# Minibinder mutations against a CspA family cold shock protein

The target is a CspA family cold shock protein from Alphaproteobacteria.

Target sequence: MPPQVVGQGKGTVKFFNGQKGFGFIVRDDGGEDVFVHISAVEQAGLTGLAEGQPLEFTLVDRGGRVSATDLKIEGEPLPVQERAPREPRAGGGGFGGGPQRQLTGEKAQGTVKFFNAMKGFGFISRDDGQPDAFVHISAVERAGLAGLNEGDRVEFELEVDRRGKTAAVNLQPIQ

Starting binder: QSPYSNLDGFSQKVLRYMFYALEADVIDTYNELMRAKREGDKKKIKKAKRDFDEAADEIGEFNKNMRKKPFYDEFFSQ

In silico complex, binder last:
């Protein structure tokens, strides 16, 4: 969905991780903290944002999530500190048989946005407007399907992994 | 391993879709982490932190590989 401007704001940088390319801003008006992507920082002529930096921004809504753009530093620019990022924890790989994957009991219908068999995944746009459902090739194979094509109509159940991400399982073609 | 560590072979339309999904995941996991901290539930905080860290790693891999693309600036200016 294209982003839609929903307002203007002022706030203070909570953190910005230049290695991962995003951060969050605490809003002066008491709203939820606002995501900011490194591209918006670069478009403002900045290399990063310092924790505590006051700034102004435009709020945009994309798919029901709000982020900051059109950043303007307020007051004196604070020094941006370079820190080595901490490495992610070991254990990002799944251990077979232990995963915290559970069916939500929810059934949905949707349209395949894309599926790449070589990469082993795709996404399904849901008819109910909820976030798109990730689909792994294993679910396609378990459904007895040779693959998925953009525009295919499917019914599926949702499974939630340990990170809270949903995945489509128990796929059945429809219409 | 992140499904976003190798972005070769995807169209810009697909890459934009992937970016929106990653952005949503970071926002959703962050908001759940903040909610868990406000509630003070240690189990929820631990789970939410792990979920946020994983989402952050995924968008980080996507961003790193996108910076290598010749269309990087154009992609994010739209």
């Amino acid at each position: 969905m294209p982003p839609q401007v929903v307002g203007q704001g002022k706030g203070t940088v909570k953190f910005f991780n230049g290695q991962k390319g995003f951060g969050f801003i605490v809003r002066d008006d008491g709203g939820e903290d606002v995501f900011v992507h490194i591209s918006a920082v670069e478009q403002a002529g900045l290399t990063g944002l310092a924790e505590g930096q006051p700034l102004e921004f435009t709020l945009v809504d994309r798919g029901g999530r709000v982020s900051a753009t059109d950043l303007k530093i307020e007051g004196e620019p604070l020094p941006v500190q370079e820190r080595a990022p901490r490495e992610p924890r070991a254990g990002g790989g799944g251990f077979g048989g232990g995963p915290q994957r559970q069916l939500t009991g929810e059934k949905a219908q949707g349209t395949v946005k894309f599926f790449n068999a070589m990469k082993g995944f795709g996404f399904i746009s849901r008819d109910d407007g909820q976030p798109d459902a990730f689909v792994h090739i294993s679910a396609v194979e378990r459904a007895g399907l040779a693959g998925l094509n953009e525009g295919d109509r499917v019914e599926f159940e949702l499974e939630v992994d340990r990170r809270g991400k949903t995945a489509a399982v128990n796929l059945q073609p429809i219409q | 391993q992140s499904p976003y560590s190798n972005l070769d072979g995807f169209s810009q339309k697909v890459l934009r879709y992937m970016f929106y999904a990653l952005e949503a995941d970071v926002i959703d996991t962050y908001n759940e982490l903040m909610r868990a901290k406000r509630e003070g539930d240690k189990k929820k905080i631990k789970k939410a932190k792990r979920d946020f860290d994983e989402a952050a790693d995924e968008i980080g891999e996507f961003n790193k590989n996108m910076r290598k693309k010749p269309f990087y600036d154009e992609f994010f200016s739209q």

All structures and outcomes here are computed predictions, with no binding measurements behind them.

## I to L at position 27, F to V at 52, A to M at 56

This variant versus the starting design: predicted binding is far weaker. Originally, binder I27 rests against target F35 and R65, while F52 and A56 meet target F22. The variant cannot be placed reliably, so its contacts offer no explanation and no single mutation can be blamed.

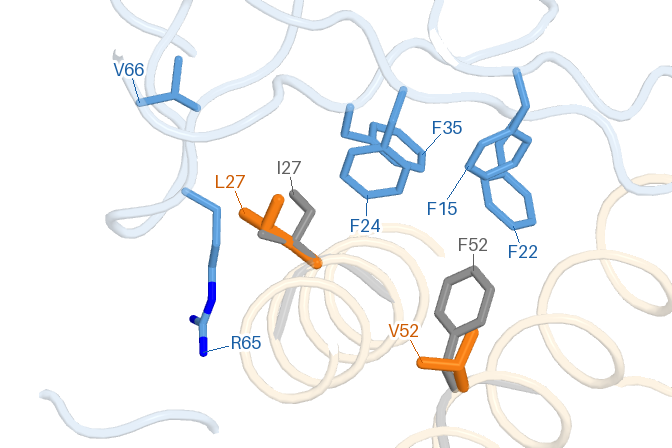
Binder positions 27 (I to L) and 52 (F to V), overlaid on the earlier pose near target F22, F35 and R65, with old side chains gray, new ones orange and target residues blue. Dashes in these pictures mark polar contacts in a single prediction; the text goes by what most predictions agree on, which may be fewer bonds.

## E to M at position 23

Under this mutation, predicted affinity goes up, and the variant becomes the current lead. Binder E23 lies against target F35 and forms a salt bridge with R62; methionine keeps only the F35 contact. A nonpolar chain probably suits that ring better than a carboxylate, although the pose also shifts.

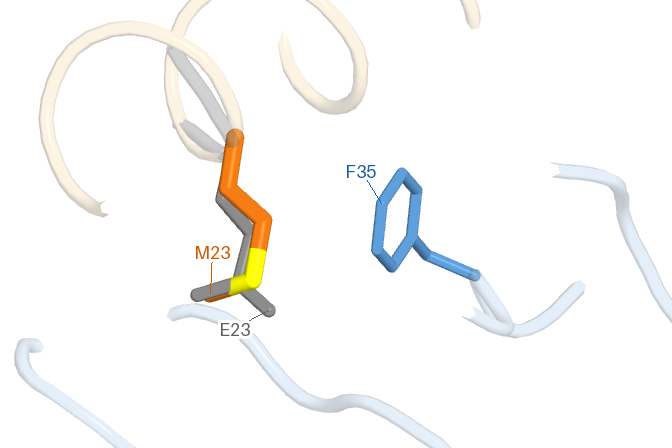
E to M at position 23 beside target F35, shown in the new pose.

## D to E at position 53

With glutamate here, binding is predicted to be maintained, and the lead stays. Binder D53 has no consistent partner, and E53 only grazes target R89. The pose moves and some contacts change, with no evident net benefit.

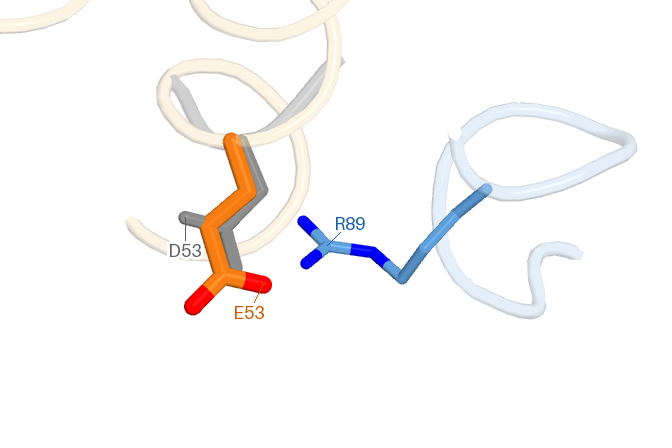
D to E at position 53 near target R89, shown in the new pose.

## A to Y at position 21

For tyrosine here, the model expects binding to rise, so it is carried forward. Binder A21 touches target F121, whereas the larger Y21 reaches F123 and K165, plausibly covering more nonpolar surface. An accompanying shift in pose may contribute, bringing binder K13 into a salt bridge with target E150.

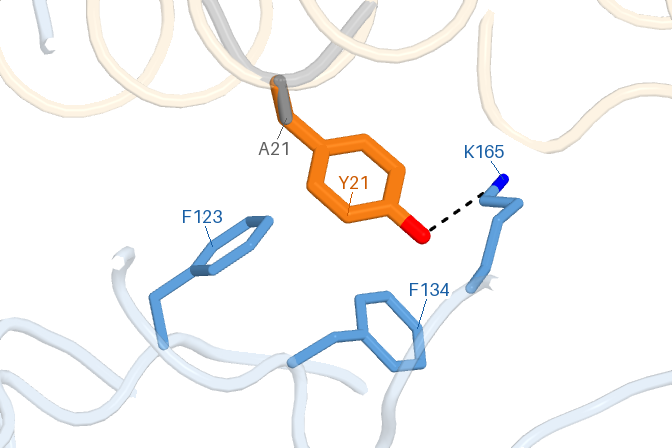
A to Y at position 21 with target F123, F134 and K165, shown in the new pose.

## F to Y at position 10, I to F at 27

This pair versus the current lead: much weaker in the prediction, so both are dropped. Binder Y10 keeps phenylalanine's partners, target N116, K119 and F121. Position 27 retains target R65 but trades F35 for F24. The bulkier ring may fit poorly, though the added hydroxyl at 10 could also be responsible.

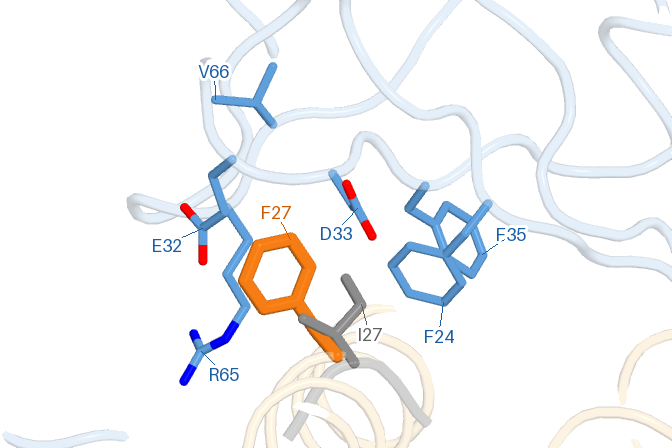
I to F at position 27 among target F24, F35 and R65.

## A to L at position 24, R to D at 50, Q to V at 78

Under these mutations, computed affinity goes down, and none is kept. Binder position 24 still meets target R65, position 50 has no regular partner either way, and V78 settles against target P3. Binder E58 loses its salt bridge to target K165, a possible cost that cannot be traced to one mutation.

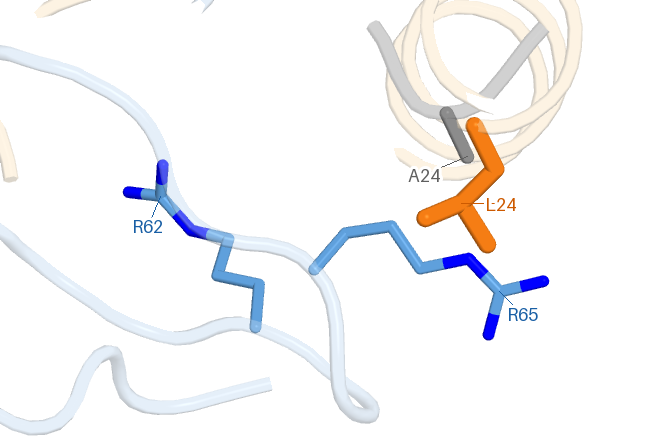
A to L at position 24 beside target R62 and R65.

## D to E at position 53, with Y21 present

With this mutation applied to the current lead, predicted binding is again about the same, and it is left out. Unlike aspartate, binder E53 now forms a salt bridge with target R89. Such a pair may gain little over leaving both charges in water.

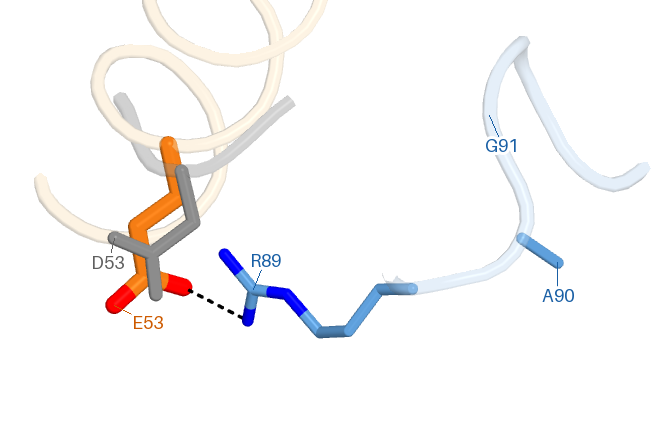
D to E at position 53 near target R89, A90 and G91.

## V to E at position 14, D to F at 51, D to E at 53

For this combination, the model expects binding to rise, and all three mutations enter the lead. Binder E14 keeps valine's contact with target F114 and adds a hydrogen bond to N116, as does the backbone of binder G9. F51 lies against target R163, as aspartate did, and gains a backbone hydrogen bond there. E53 has no lasting contact and made little difference alone, which points toward the other two without separating them.

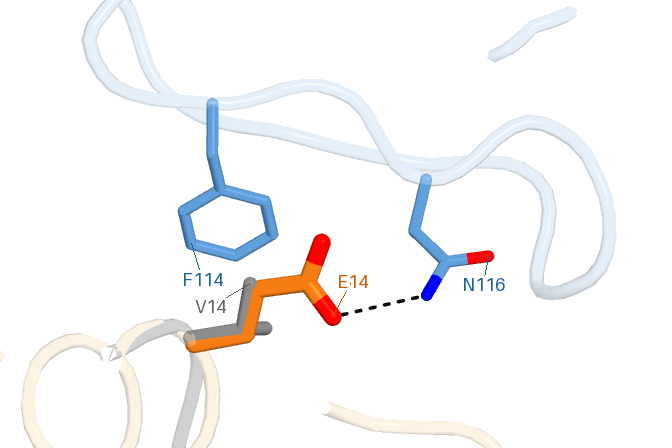
V to E at position 14 beside target F114 and N116.

## E to S at position 14

Serine versus the current lead: predicted to be equivalent, so E14 stays. Binder S14 still touches target F114 but loses the hydrogen bond to N116, while binder F10 gains contact with F114. Either that bond matters little or the new packing compensates.

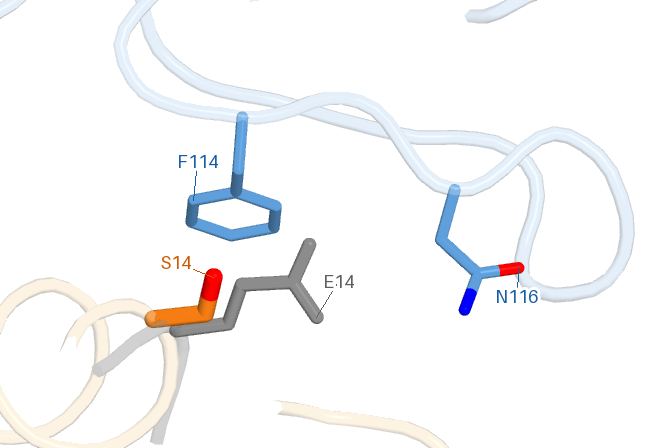
E to S at position 14 beside target F114 and N116.

## D to N at position 28

Under this mutation, modelled affinity holds steady, and D28 is retained. The binder's salt bridge to target R65 becomes a hydrogen bond, suggesting that a neutral polar partner is enough for this arginine.

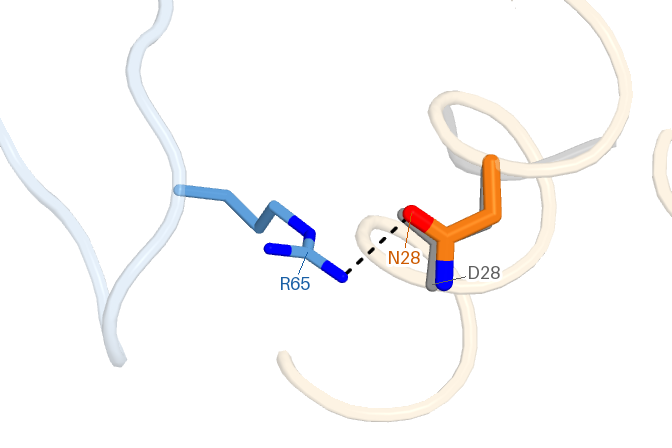
D to N at position 28 facing target R65.

## P to G at position 3, N to A at 63

With both applied, binding is predicted to be sharply reduced, and the lead is unchanged. Binder P3 sits against target F121, a contact glycine loses. Binder N63 hydrogen bonds to target H37 and the K20 backbone, whereas alanine merely brushes H37. Either loss could matter, as could the flexibility glycine adds.

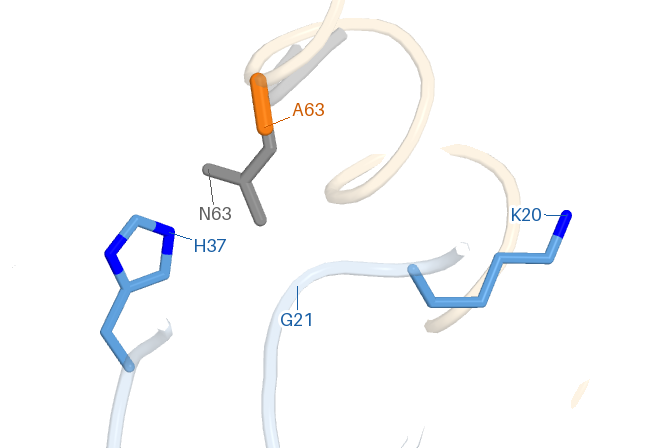
N to A at position 63 near target K20, G21 and H37.

## M to I at position 18, D to E at 57

For this pair, the model expects binding to rise, making it the current lead. Binder M18 touches target F121, while branched I18 meets both F114 and F121. Position 57 keeps its salt bridge to target K20 but loses the one to R89. Better packing between the rings is a plausible cause, though neither mutation is tested alone.

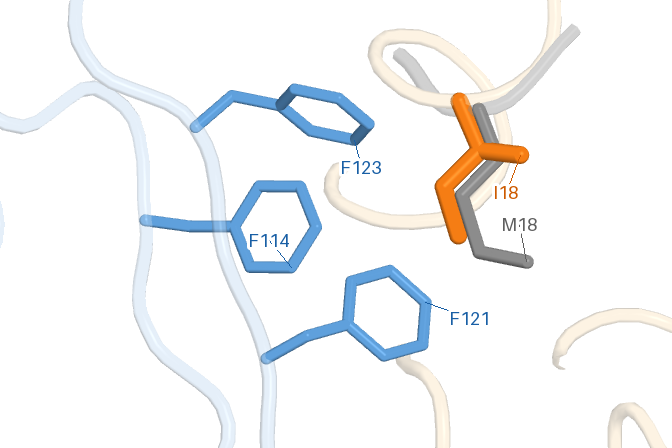
M to I at position 18 among target F114, F121 and F123.

## K to E at position 37, E to R at 57, E to D at 61, S to N at 77

These mutations versus the current lead: stronger predicted binding, and all are adopted. Binder positions 37 and 61 have no persistent target contact before or after. N77 hydrogen bonds to target Q43, which serine only skims. R57 gives up the salt bridge to target K20 and approaches the like charge of R163, which looks unfavorable. The new hydrogen bond may help, as may binder I27 reaching target F24, but the contacts explain this result only partly.

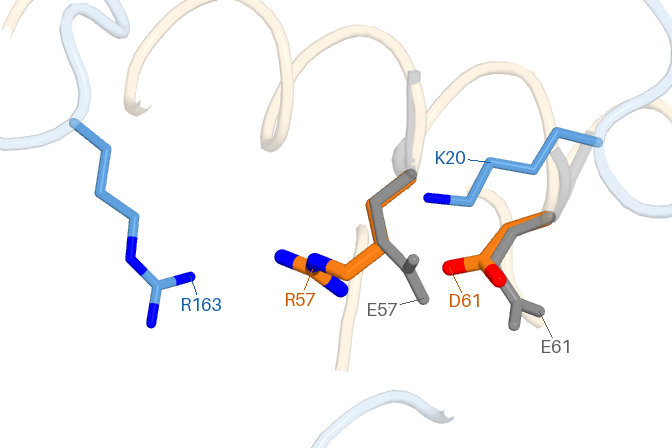
E to R at position 57 and E to D at 61, with target K20 and R163.

## A to Y at position 56

Under this mutation, predicted affinity goes down, so alanine stays. Binder A56 touches only target F22; tyrosine adds F15, K20, P88 and a hydrogen bond to N17. However, binder V26 loses target F24 and binder F52 loses F22. The large ring apparently wins contacts by disturbing its neighbors' packing.

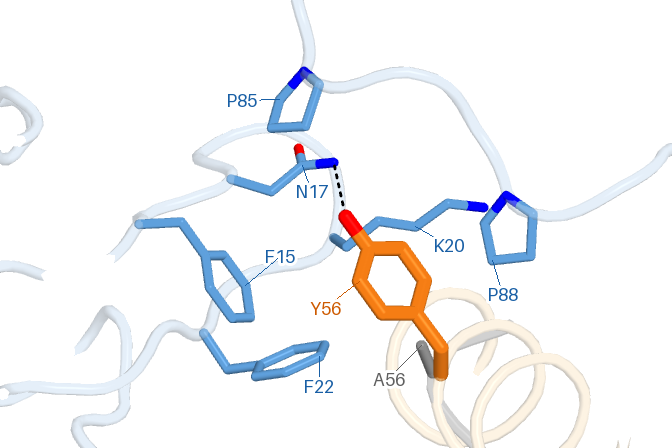
A to Y at position 56 among target F15, N17, K20, F22 and P88.

## N to Y at position 6, K to R at 13, A to R at 56

With these applied, predicted binding is greatly reduced, and the variant is set aside. In the lead, binder N6 makes a backbone hydrogen bond to target K119, K13 pairs with target E150, and A56 meets target F22. No dependable pose emerges for the variant. Crowding at 56 would fit the earlier results, but remains a guess.

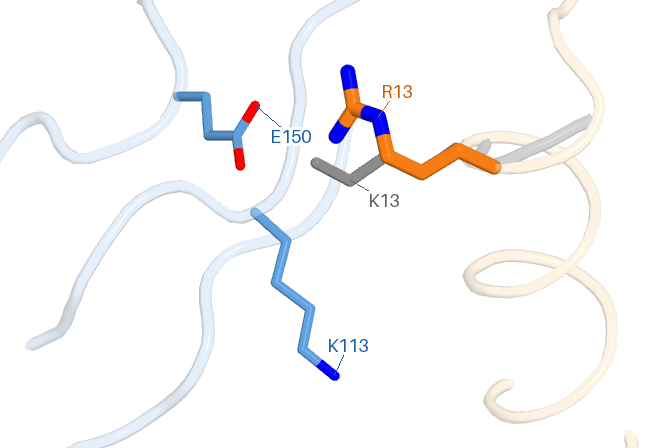
K to R at position 13 near target K113 and E150, overlaid on the earlier pose.

## I to W at position 18

For tryptophan here, the model expects binding to fall, so I18 remains. Binder W18 keeps target F121 but exchanges F114 for F123, and binder R50 loses a hydrogen bond to the target R162 backbone. The indole may be too large to sit where isoleucine does.

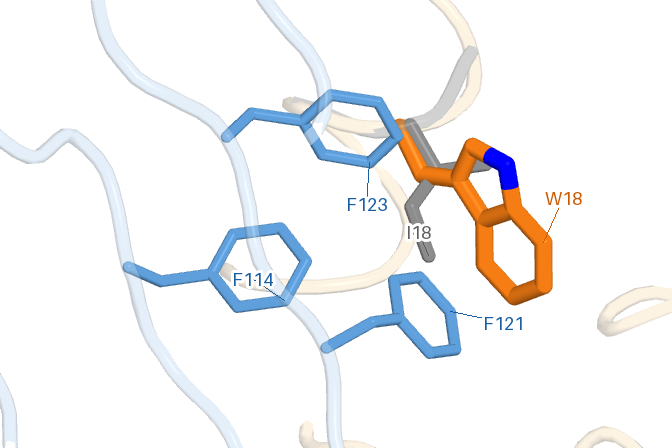
I to W at position 18 among target F114, F121 and F123.

## The final design and what the predictions favor

The best design overall is the lead that gained E37, R57, D61 and N77. It is predicted to bind far better than the start, with a confidently modelled interface.

Final binder: QSPYSNLDGFSQKELRYIFYYLMADVIDTYNELMRAEREGDKKKIKKAKRFFEEAAREIGDFNKNMRKKPFYDEFFNQ

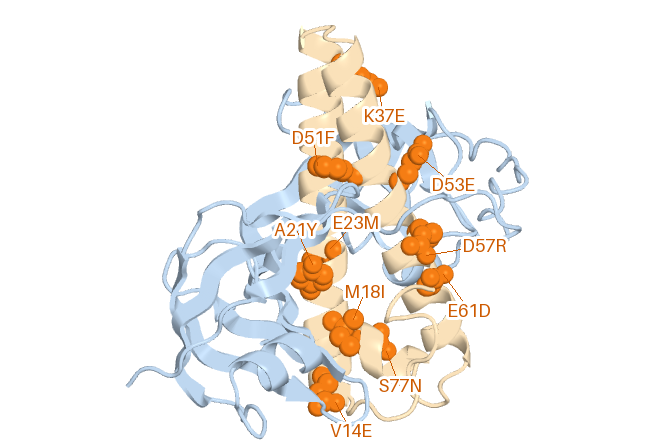
The final complex, with the target pale blue, the binder pale orange and side chains that differ from the start as orange spheres.

The predictions favor well-fitted nonpolar side chains over two aromatic patches on the target. Around target F22, F24 and F35, that means binder M23, V26, I27, F52 and I59, with a small residue at 56. Around target F114, F121 and F123, it means binder P3, F10, a medium-sized aliphatic residue such as I18, and an aromatic such as Y21. Methionine at 23 and tyrosine at 21 have the clearest support, since each improves predicted binding alone.

Polar contacts complete the interface, including binder N63 with target H37 and the K20 backbone, and N77 with Q43, though neither is tested in isolation. Charge seems negotiable at binder positions 14 and 28, and a salt bridge from 53 adds little.

The predictions argue against bulky rings at binder positions 18 and 56. More tentatively, because these mutations come in groups, they discourage replacing I27 or removing the P3 and N63 side chains.